Engineer: The target is small nuclear ribonucleoprotein E from Bdelloidea: MATRGPQTKVQKVMVQPINLIFRYLQNRSRIQVWLYEQSSTRIEGYIIGFDEYMNLVLDDAEEILIKKNQRKKIGRILLKGDNISLIQQVQTTGAQTK

The starting nanobody, numbered sequentially along its chain, is: QVQLVESGGRLVQTGGSLRLSCAASGDTSSIKFMGWFRQAPGKEREFVAAISWSSGSTYYADSVAGRFTISRDNAKNTVALQMNSLKPEDTAIYYCAAIVMSPTGGEGLYWGQGTQVTVSS

Structure prediction before any mutation:
Amino acid sequence: MATRGPQTKVQKVMVQPINLIFRYLQNRSRIQVWLYEQSSTRIEGYIIGFDEYMNLVLDDAEEILIKKNQRKKIGRILLKGDNISLIQQVQTTGAQTK
Amino acid sequence: QVQLVESGGRLVQTGGSLRLSCAASGDTSSIKFMGWFRQAPGKEREFVAAISWSSGSTYYADSVAGRFTISRDNAKNTVALQMNSLKPEDTAIYYCAAIVMSPTGGEGLYWGQGTQVTVSS
């Protein structure tokens, strides 16, 4: 009699999303957030708080109108995680660092 | 405002175990995560482990996964880090950290003062 053992699980070292967000918070990295079903607008800012549902408190936030290449300062906001489709780091640390 | 106080750091032998504790006080109702970072001499502070305050989900750096266990005691507003199979590379100052969400202001990331862990050969 032969019993098949369970299939070998894929063993991956996964970078968990939470670890990346921790790094953005610790390093005071400015991030850009793409919004669900709103491709003409993005939000940019510094993460100063978050929870496991990806709700973010952003400081010095700006609303970015992509087609007009315009920015509107909106201060400190709470961005609900269910509106987020993508988070990416804005390149360069020169503005935060002397 | 959240205040964090670590305890439990000491000298241990390679292969030994150690448990760190961190107590949170102040406005703890806004805490979303608590966790641990560490800083070895001459190195940058690095993530070690975190736990979600509401769900209890845990997150670990690759270098400690399987050896360290983070846990919480919501009744005492404490988080603990059980460190097993300690290596000299684990020698560092261990800092408790809290992530809060308060839209009215203040810091989103709070640090304790640190507790020294030394693992001897």

Analyst: All structures and binding effects here are computed and would need confirming by experiment.

Engineer: The first candidate puts aspartate in place of the binder's Ile99, proline in place of Val100, serine in place of Gly105 and tyrosine in place of Leu109, all in CDR3. Ile99 rests on target Phe22, Leu25 and Phe50, and Leu109 on target Leu25 and Gln26. Is that an upgrade?

Analyst: No, a large predicted downgrade, with no reliable pose. Burying a charge among hydrophobic residues is a plausible cause, though no mutation is isolated.

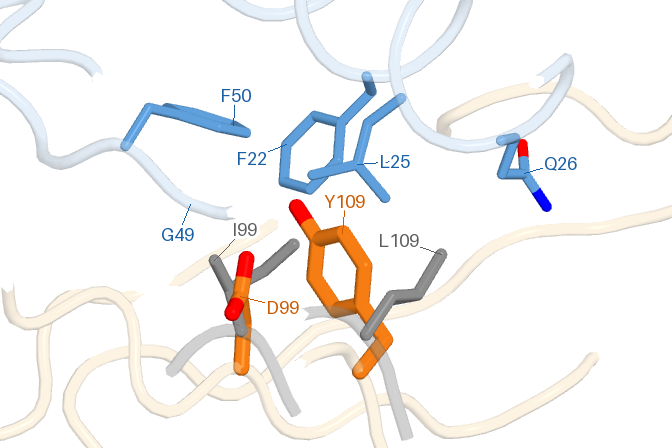
Aspartate in place of Ile99 and tyrosine in place of Leu109 near target Phe22, Leu25 and Phe50, with old side chains gray, new ones orange and target residues blue. Each close-up shows one of several predicted models, with close polar atoms joined by dashes; the text counts only contacts that most of the models share.

Engineer: What's the likely effect of methionine in place of Phe33, leucine in place of Ser55, and phenylalanine in place of both Ser57 and Leu109? Phe33, in CDR1, spans target Ile18, Phe22 and Phe50 through Glu52, while Ser55, in CDR2, hydrogen-bonds to that glutamate.

Analyst: Likely a loss in binding. Methionine keeps only target Ile18 and Phe50, and binder positions 52 and 55 lose their hydrogen bonds. New packing elsewhere apparently cannot compensate.

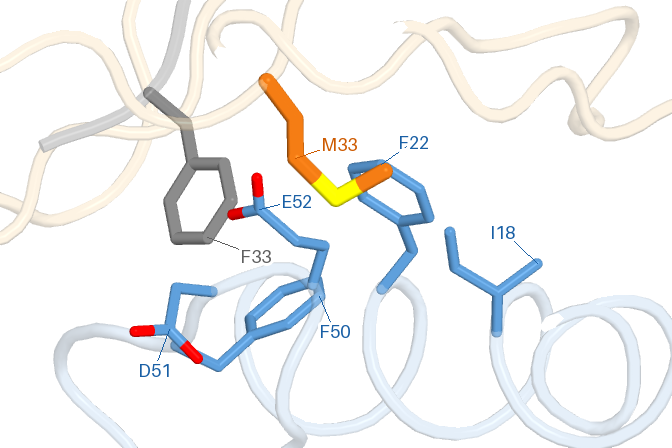
Methionine in place of Phe33, near target Ile18, Phe22 and Phe50.

Engineer: Do tyrosine in place of both Lys32 and Leu109, and serine in place of Ile99, reduce affinity? Lys32 lies against target Asp51, and the other two share target Leu25.

Analyst: Yes, predicted affinity falls sharply, and no dependable pose emerges. Serine may be too small and polar for position 99, though both collapsed candidates also carry Tyr109.

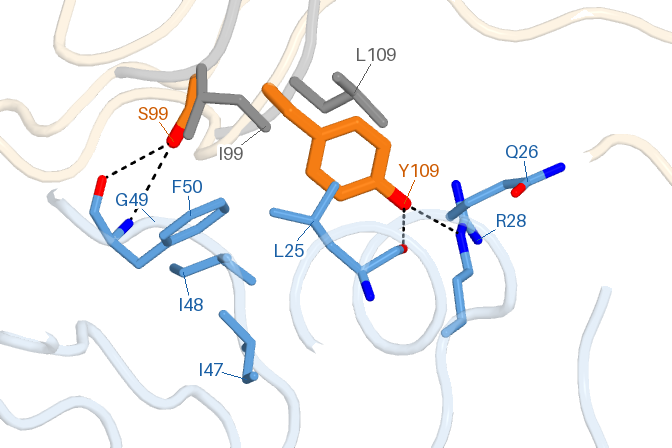
Tyrosine in place of Leu109 and serine in place of Ile99, near target Leu25, Gln26 and Phe50.

Engineer: Is aspartate in place of Ser102, with leucine in place of Pro103 and serine in place of Thr104, an upgrade? This CDR3 stretch only grazes target Arg76.

Analyst: Yes, a predicted upgrade, and it becomes the current lead. Leu103 reaches target Val57 and Leu78, and Asp102 makes a backbone hydrogen bond to target Arg76. The loop probably benefits from covering more hydrophobic surface.

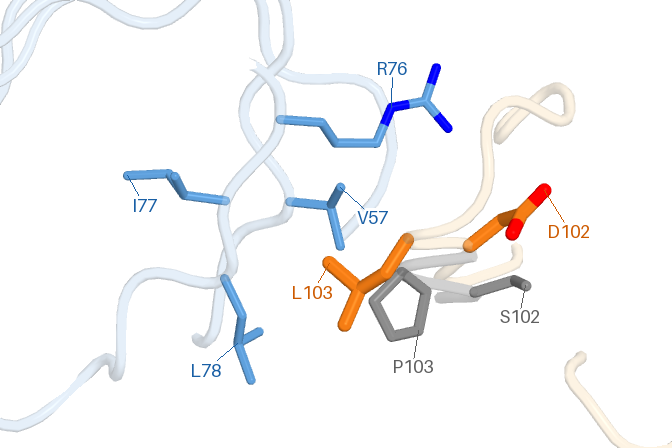
Leucine in place of Pro103 and aspartate in place of Ser102, near target Val57, Arg76 and Leu78.

Engineer: What's the likely effect of isoleucine in place of that Leu103, plus arginine in place of Gly108, which brushes target Ile48?

Analyst: Likely a large loss in binding. Without a trustworthy pose, contacts cannot explain it. Arginine may crowd the loop where glycine lets it approach the target.

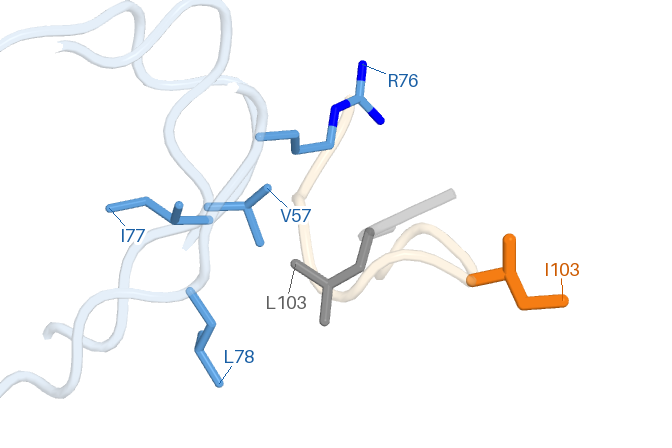
Isoleucine in place of Leu103, laid onto the earlier pose near target Val57 and Leu78.

Engineer: Do phenylalanine in place of both Met101 and Leu109, tyrosine in place of Leu103 and serine in place of Gly105 reduce affinity? Met101 sits against target Phe50, Asp51, Asn55 and Val57.

Analyst: Yes, they reduce predicted affinity. Phe101 gains target Leu56 and Leu78 but loses Asp51, and Tyr103 leaves target Val57 and Leu78 for Arg76 and Ile77. The rings may fit less well than aliphatic chains.

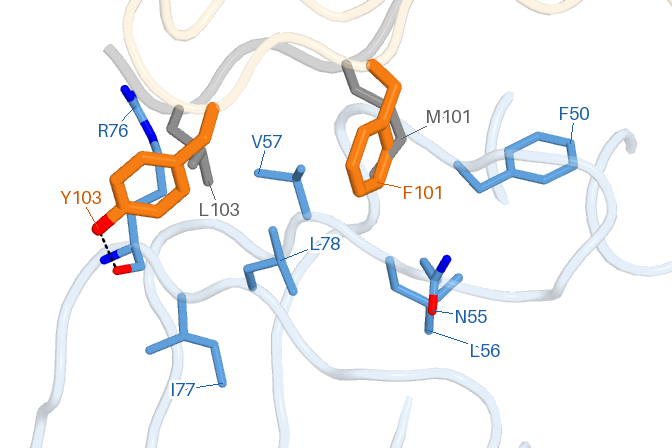
Phenylalanine in place of Met101 and tyrosine in place of Leu103, near target Phe50, Val57 and Arg76.

Engineer: Is alanine in place of Ser52, with isoleucine in place of Val100, an upgrade? Ser52 hydrogen-bonds to target Glu52, and Val100 skims target Ile48 and Gly49.

Analyst: Yes, a computed upgrade, and both join the current lead. Ala52 trades the hydrogen bond for packing, Ile100 stays peripheral, and binder Asp102 gains a salt bridge to target Arg76. A subtle loop adjustment may be responsible.

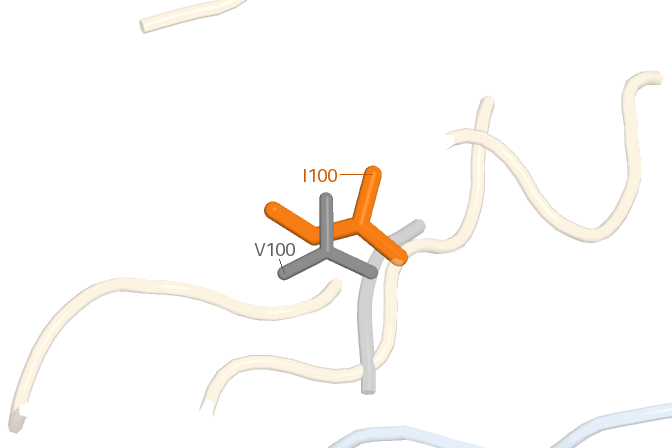
Isoleucine in place of Val100, with no target residue close enough to draw.

Engineer: What's the likely effect of arginine in place of Lys32, valine in place of Ile99, leucine in place of Met101 and serine in place of Gly105? Lys32 meets target Asp51, while Ile99 and Met101 share target Phe50.

Analyst: Likely a gain in binding, so all four carry forward. Val99 keeps target Phe22, Leu25 and Phe50, while Leu101 adds target Gly49 and Leu78. Binder Leu103 gains a backbone hydrogen bond to target Arg76 as binder Asp102 and Gly106 lose their bonds to it. Better hydrophobic fit may outweigh those losses.

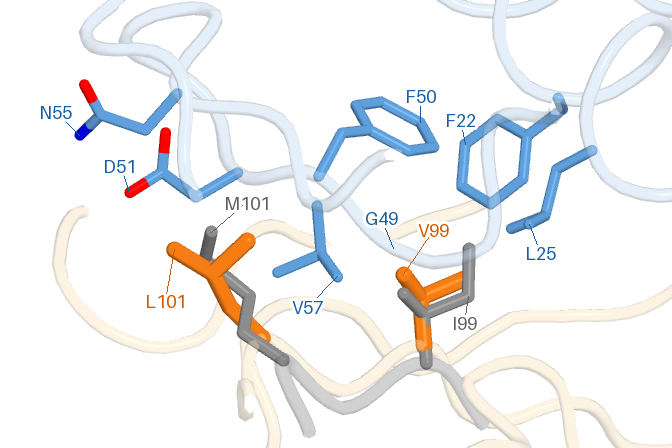
Leucine in place of Met101 and valine in place of Ile99, near target Phe22, Phe50 and Val57.

Engineer: Do arginine in place of Trp53, glycine in place of Val99 and glutamate in place of Gly106 reduce affinity? Only Val99 has firm contacts, on that patch around target Phe22.

Analyst: Yes, modelled affinity drops. Glu106 forms a salt bridge with target Arg76, but Gly99 holds nothing steadily, and the lost packing probably matters more.

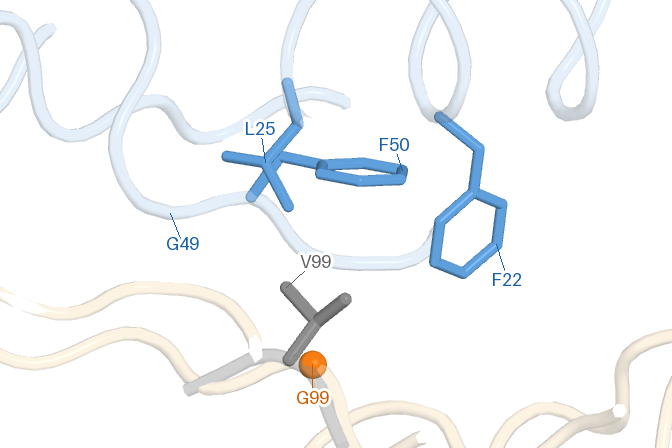
Glycine in place of Val99, near target Phe22, Leu25 and Phe50.

Engineer: Is tyrosine in place of Ser55, with lysine in place of Tyr59, an upgrade? Ser55 hydrogen-bonds to target Glu52, and Tyr59 covers target Ile18.

Analyst: No, a predicted downgrade. Tyr55 packs against target Glu52 and hydrogen-bonds to target Tyr53 instead, while Lys59 moves to target Asn19. Either original contact could be the one missed.

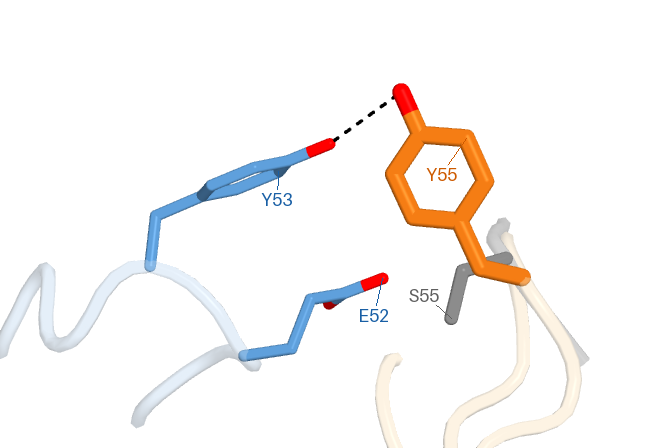
Tyrosine in place of Ser55, near target Glu52 and Tyr53.

Engineer: What's the likely effect of tyrosine in place of Phe33, arginine in place of Ser55, isoleucine in place of Val99 and threonine in place of Glu107? Phe33 and Val99 share target Phe22 and Phe50, and Ser55 holds target Glu52.

Analyst: Likely a loss in binding. Tyr33 and Ile99 keep the same partners, while Arg55 swaps serine's hydrogen bond for a backbone one and added packing. The contacts offer no clear explanation.

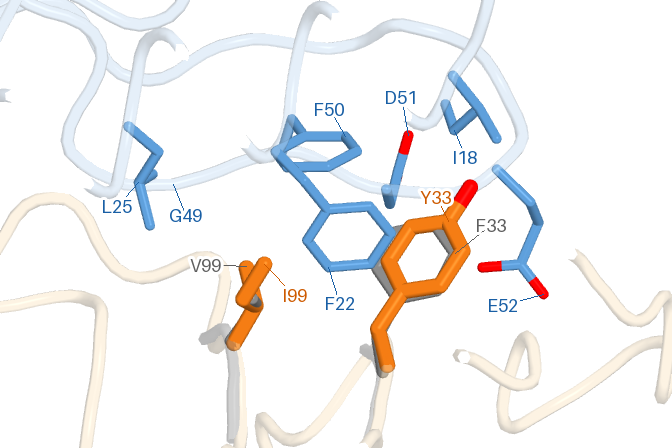
Tyrosine in place of Phe33 and isoleucine in place of Val99, near target Ile18, Phe22 and Phe50.

Engineer: Do asparagine in place of Ser30 and lysine in place of Glu107 reduce affinity? Ser30 has no lasting contact, and Glu107 just brushes target Ile48.

Analyst: No, they leave predicted affinity about as is, and the current lead stands. Both remain peripheral, which probably explains why even a charge reversal is tolerated.

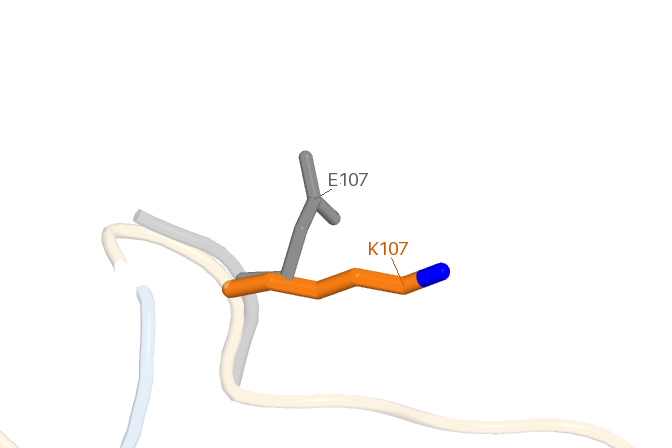
Lysine in place of Glu107, with no target residue close enough to draw.

Engineer: Take lysine in place of Ile100, phenylalanine in place of Leu101, alanine in place of Ser104 and tyrosine in place of Gly108. Leu101 nestles among target Phe50, Asp51, Val57 and Leu78, and Gly108 pairs backbone to backbone with target Ile48. Is that an upgrade?

Analyst: No, a large computed downgrade. Tyr108 hydrogen-bonds to target Arg76, but the backbone bonds from binder positions 103 and 108 vanish, and Phe101 loses target Asp51. The added bulk may unseat the loop.

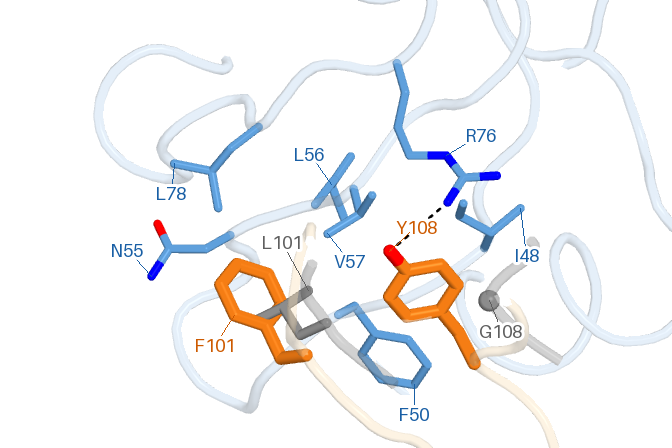
Phenylalanine in place of Leu101 and tyrosine in place of Gly108, near target Ile48, Phe50 and Arg76.

Engineer: What's the likely effect of asparagine in place of Ser30, leucine in place of Ile31, valine in place of Leu103 and lysine in place of Glu107? Only Leu103 is well engaged, against target Val57 and Arg76 through Leu78.

Analyst: Likely a gain in binding, making this the current lead. Val103 releases target Val57 but keeps the rest, including its backbone bond, and Leu31 has no stable contact. The other two mutations were neutral together, which points to Val103 or Leu31, though the contacts don't show why.

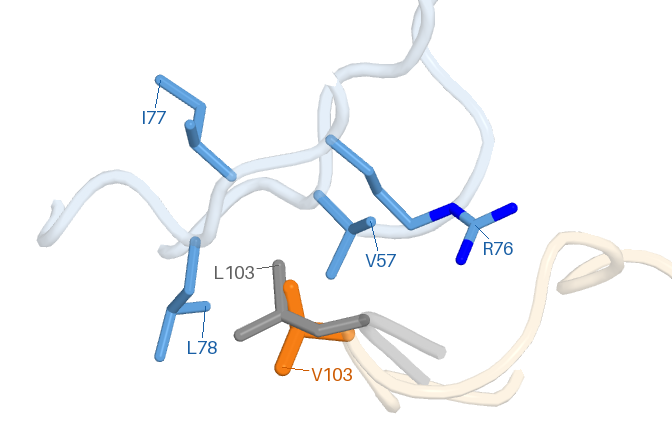
Valine in place of Leu103, near target Val57, Arg76, Ile77 and Leu78.

Engineer: Do isoleucine in place of Thr28, methionine in place of Leu101 and threonine in place of Ser104 reduce affinity? Thr28 is off the interface, Leu101 reaches from target Gly49 across to Leu78, and Ser104 grazes target Arg76.

Analyst: Yes, expected affinity falls. Thr104 gains a backbone bond to target Arg76, but Met101 loses target Gly49, Asp51 and Leu78, and binder Val103 slips off target Ile77 and Leu78. Branched leucine seems to fill this site better.

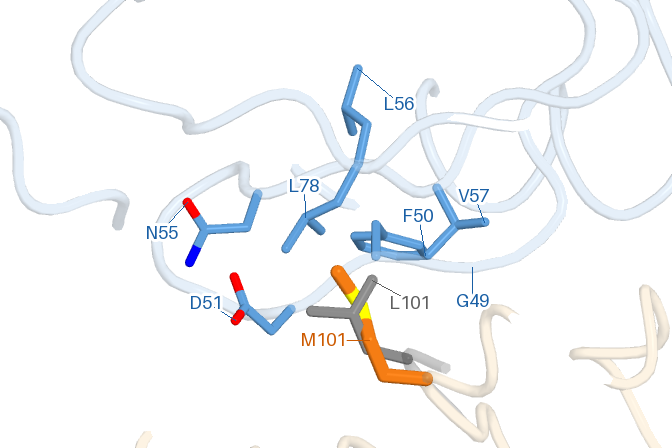
Methionine in place of Leu101, near target Phe50, Val57 and Leu78.

Engineer: Consider phenylalanine in place of Leu31, aspartate in place of Ala52, serine in place of Val99 and glycine in place of Ser105. Ala52 touches target Glu52, Val99 covers the hydrophobic patch, and Ser105 has a backbone bond to target Arg76. Is that an upgrade?

Analyst: No, a severe predicted downgrade, without a credible pose. Asp52 may repel target Glu52, and Ser99 again puts a polar group against a nonpolar surface.

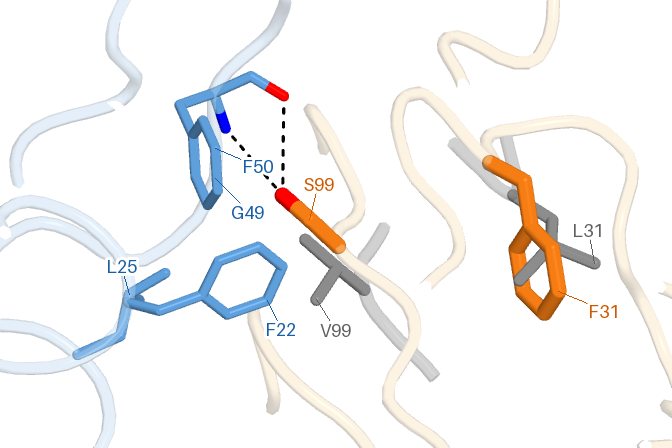
Serine in place of Val99 and phenylalanine in place of Leu31, with target Phe22, Leu25 and Phe50.

Engineer: What's the likely effect of asparagine in place of Leu101 and alanine in place of Ser104? The leucine fills the site around target Val57, while the serine hardly reaches target Arg76.

Analyst: Likely a large loss in binding. Asn101 retains only target Phe50, and binder Arg32 loses its salt bridge to target Asp51. Asparagine is close to leucine in size, so its polarity is the probable problem.

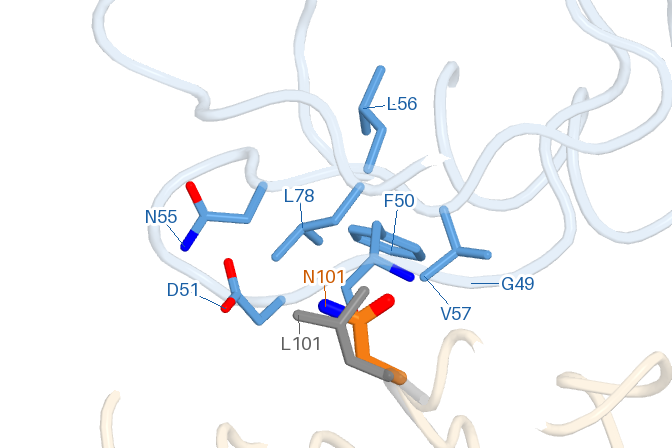
Asparagine in place of Leu101, near target Phe50, Asp51 and Val57.

Engineer: Do tyrosine in place of Ala52, threonine in place of Ser57, serine in place of Val99 and glycine in place of Ser105 reduce affinity? The first two sit by target Glu52, Val99 by target Phe22, and Ser105 by target Arg76.

Analyst: Yes, predicted affinity drops steeply and the pose shifts. Ser99 trades its packing for a hydrogen bond to the backbone of target Phe50. Tyr52 meets target Asp51 and Glu52, while binder Phe33 loses both, along with target Phe22, suggesting the tyrosine displaces it.

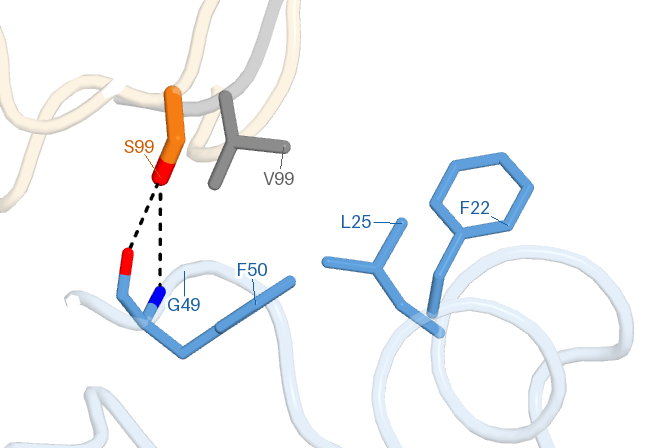
Serine in place of Val99, near target Phe22, Leu25 and Phe50.

Engineer: Take asparagine in place of Thr58, phenylalanine in place of Leu101, threonine in place of Ser104 and arginine in place of Gly106. Only Leu101 is firmly packed, and Gly106 skims target Ile48 and Arg76. Is that an upgrade?

Analyst: No, a large modelled downgrade. Arg106 forms a salt bridge with target Asp59 but sits near target Arg76, which probably repels it. Phe101 again lacks target Asp51, and binder Ser105 loses its backbone bond.

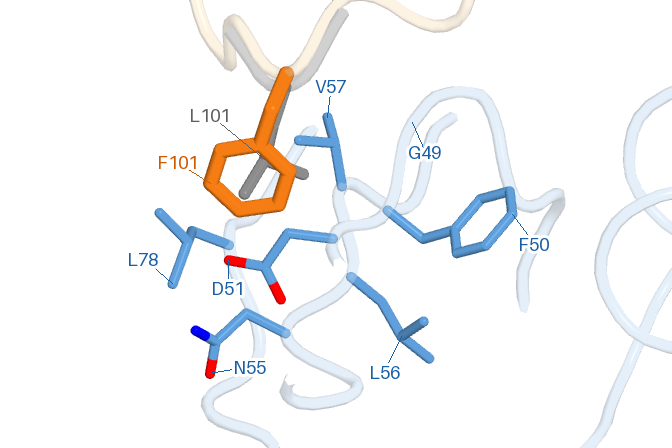
Phenylalanine in place of Leu101, near target Phe50, Asp51 and Leu78.

Engineer: Which design comes out best overall?

Analyst: The current lead has a confidently modelled interface and is predicted to bind far better than the start. It carries Asn30, Leu31, Arg32, Ala52, Val99, Ile100, Leu101, Asp102, Val103, Ser104, Ser105 and Lys107: QVQLVESGGRLVQTGGSLRLSCAASGDTSNLRFMGWFRQAPGKEREFVAAIAWSSGSTYYADSVAGRFTISRDNAKNTVALQMNSLKPEDTAIYYCAAVILDVSSGKGLYWGQGTQVTVSS

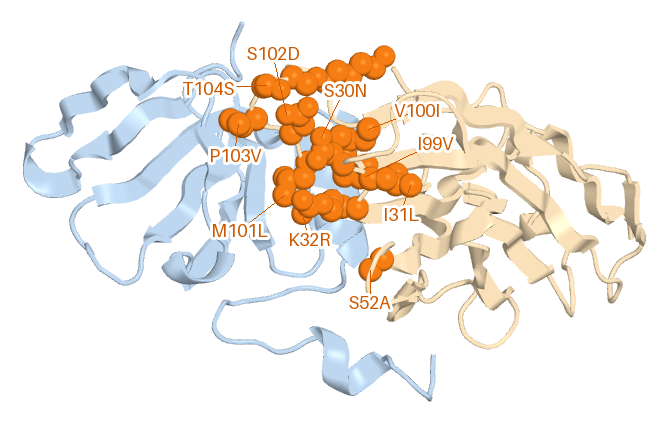
The whole final complex, with the target pale blue, the binder pale orange and side chains that differ from the start as orange spheres.

Engineer: What does this target want from a binder?

Analyst: The predictions favor a closely fitted hydrophobic center. Binder Phe33 and a branched aliphatic residue at 99 cover target Phe22 and Phe50, while binder Phe37, Phe47, Tyr59 and Leu109 line the target's helix. Leucine at 101 and valine or leucine at 103 suit the strands around target Val57 and Leu78.

Around that center, they favor binder Arg32 against target Asp51, binder Ser55 against target Glu52, and a small residue at 52. Backbone hydrogen bonds tie binder positions 103 and 105 to target Arg76, and binder Gly108 to target Ile48.

They disfavor glycine or polar residues at binder position 99, phenylalanine or asparagine at 101, bulk at 108, aspartate or tyrosine at 52, and arginine at 106. Because the mutations come in groups, each of these preferences remains an inference.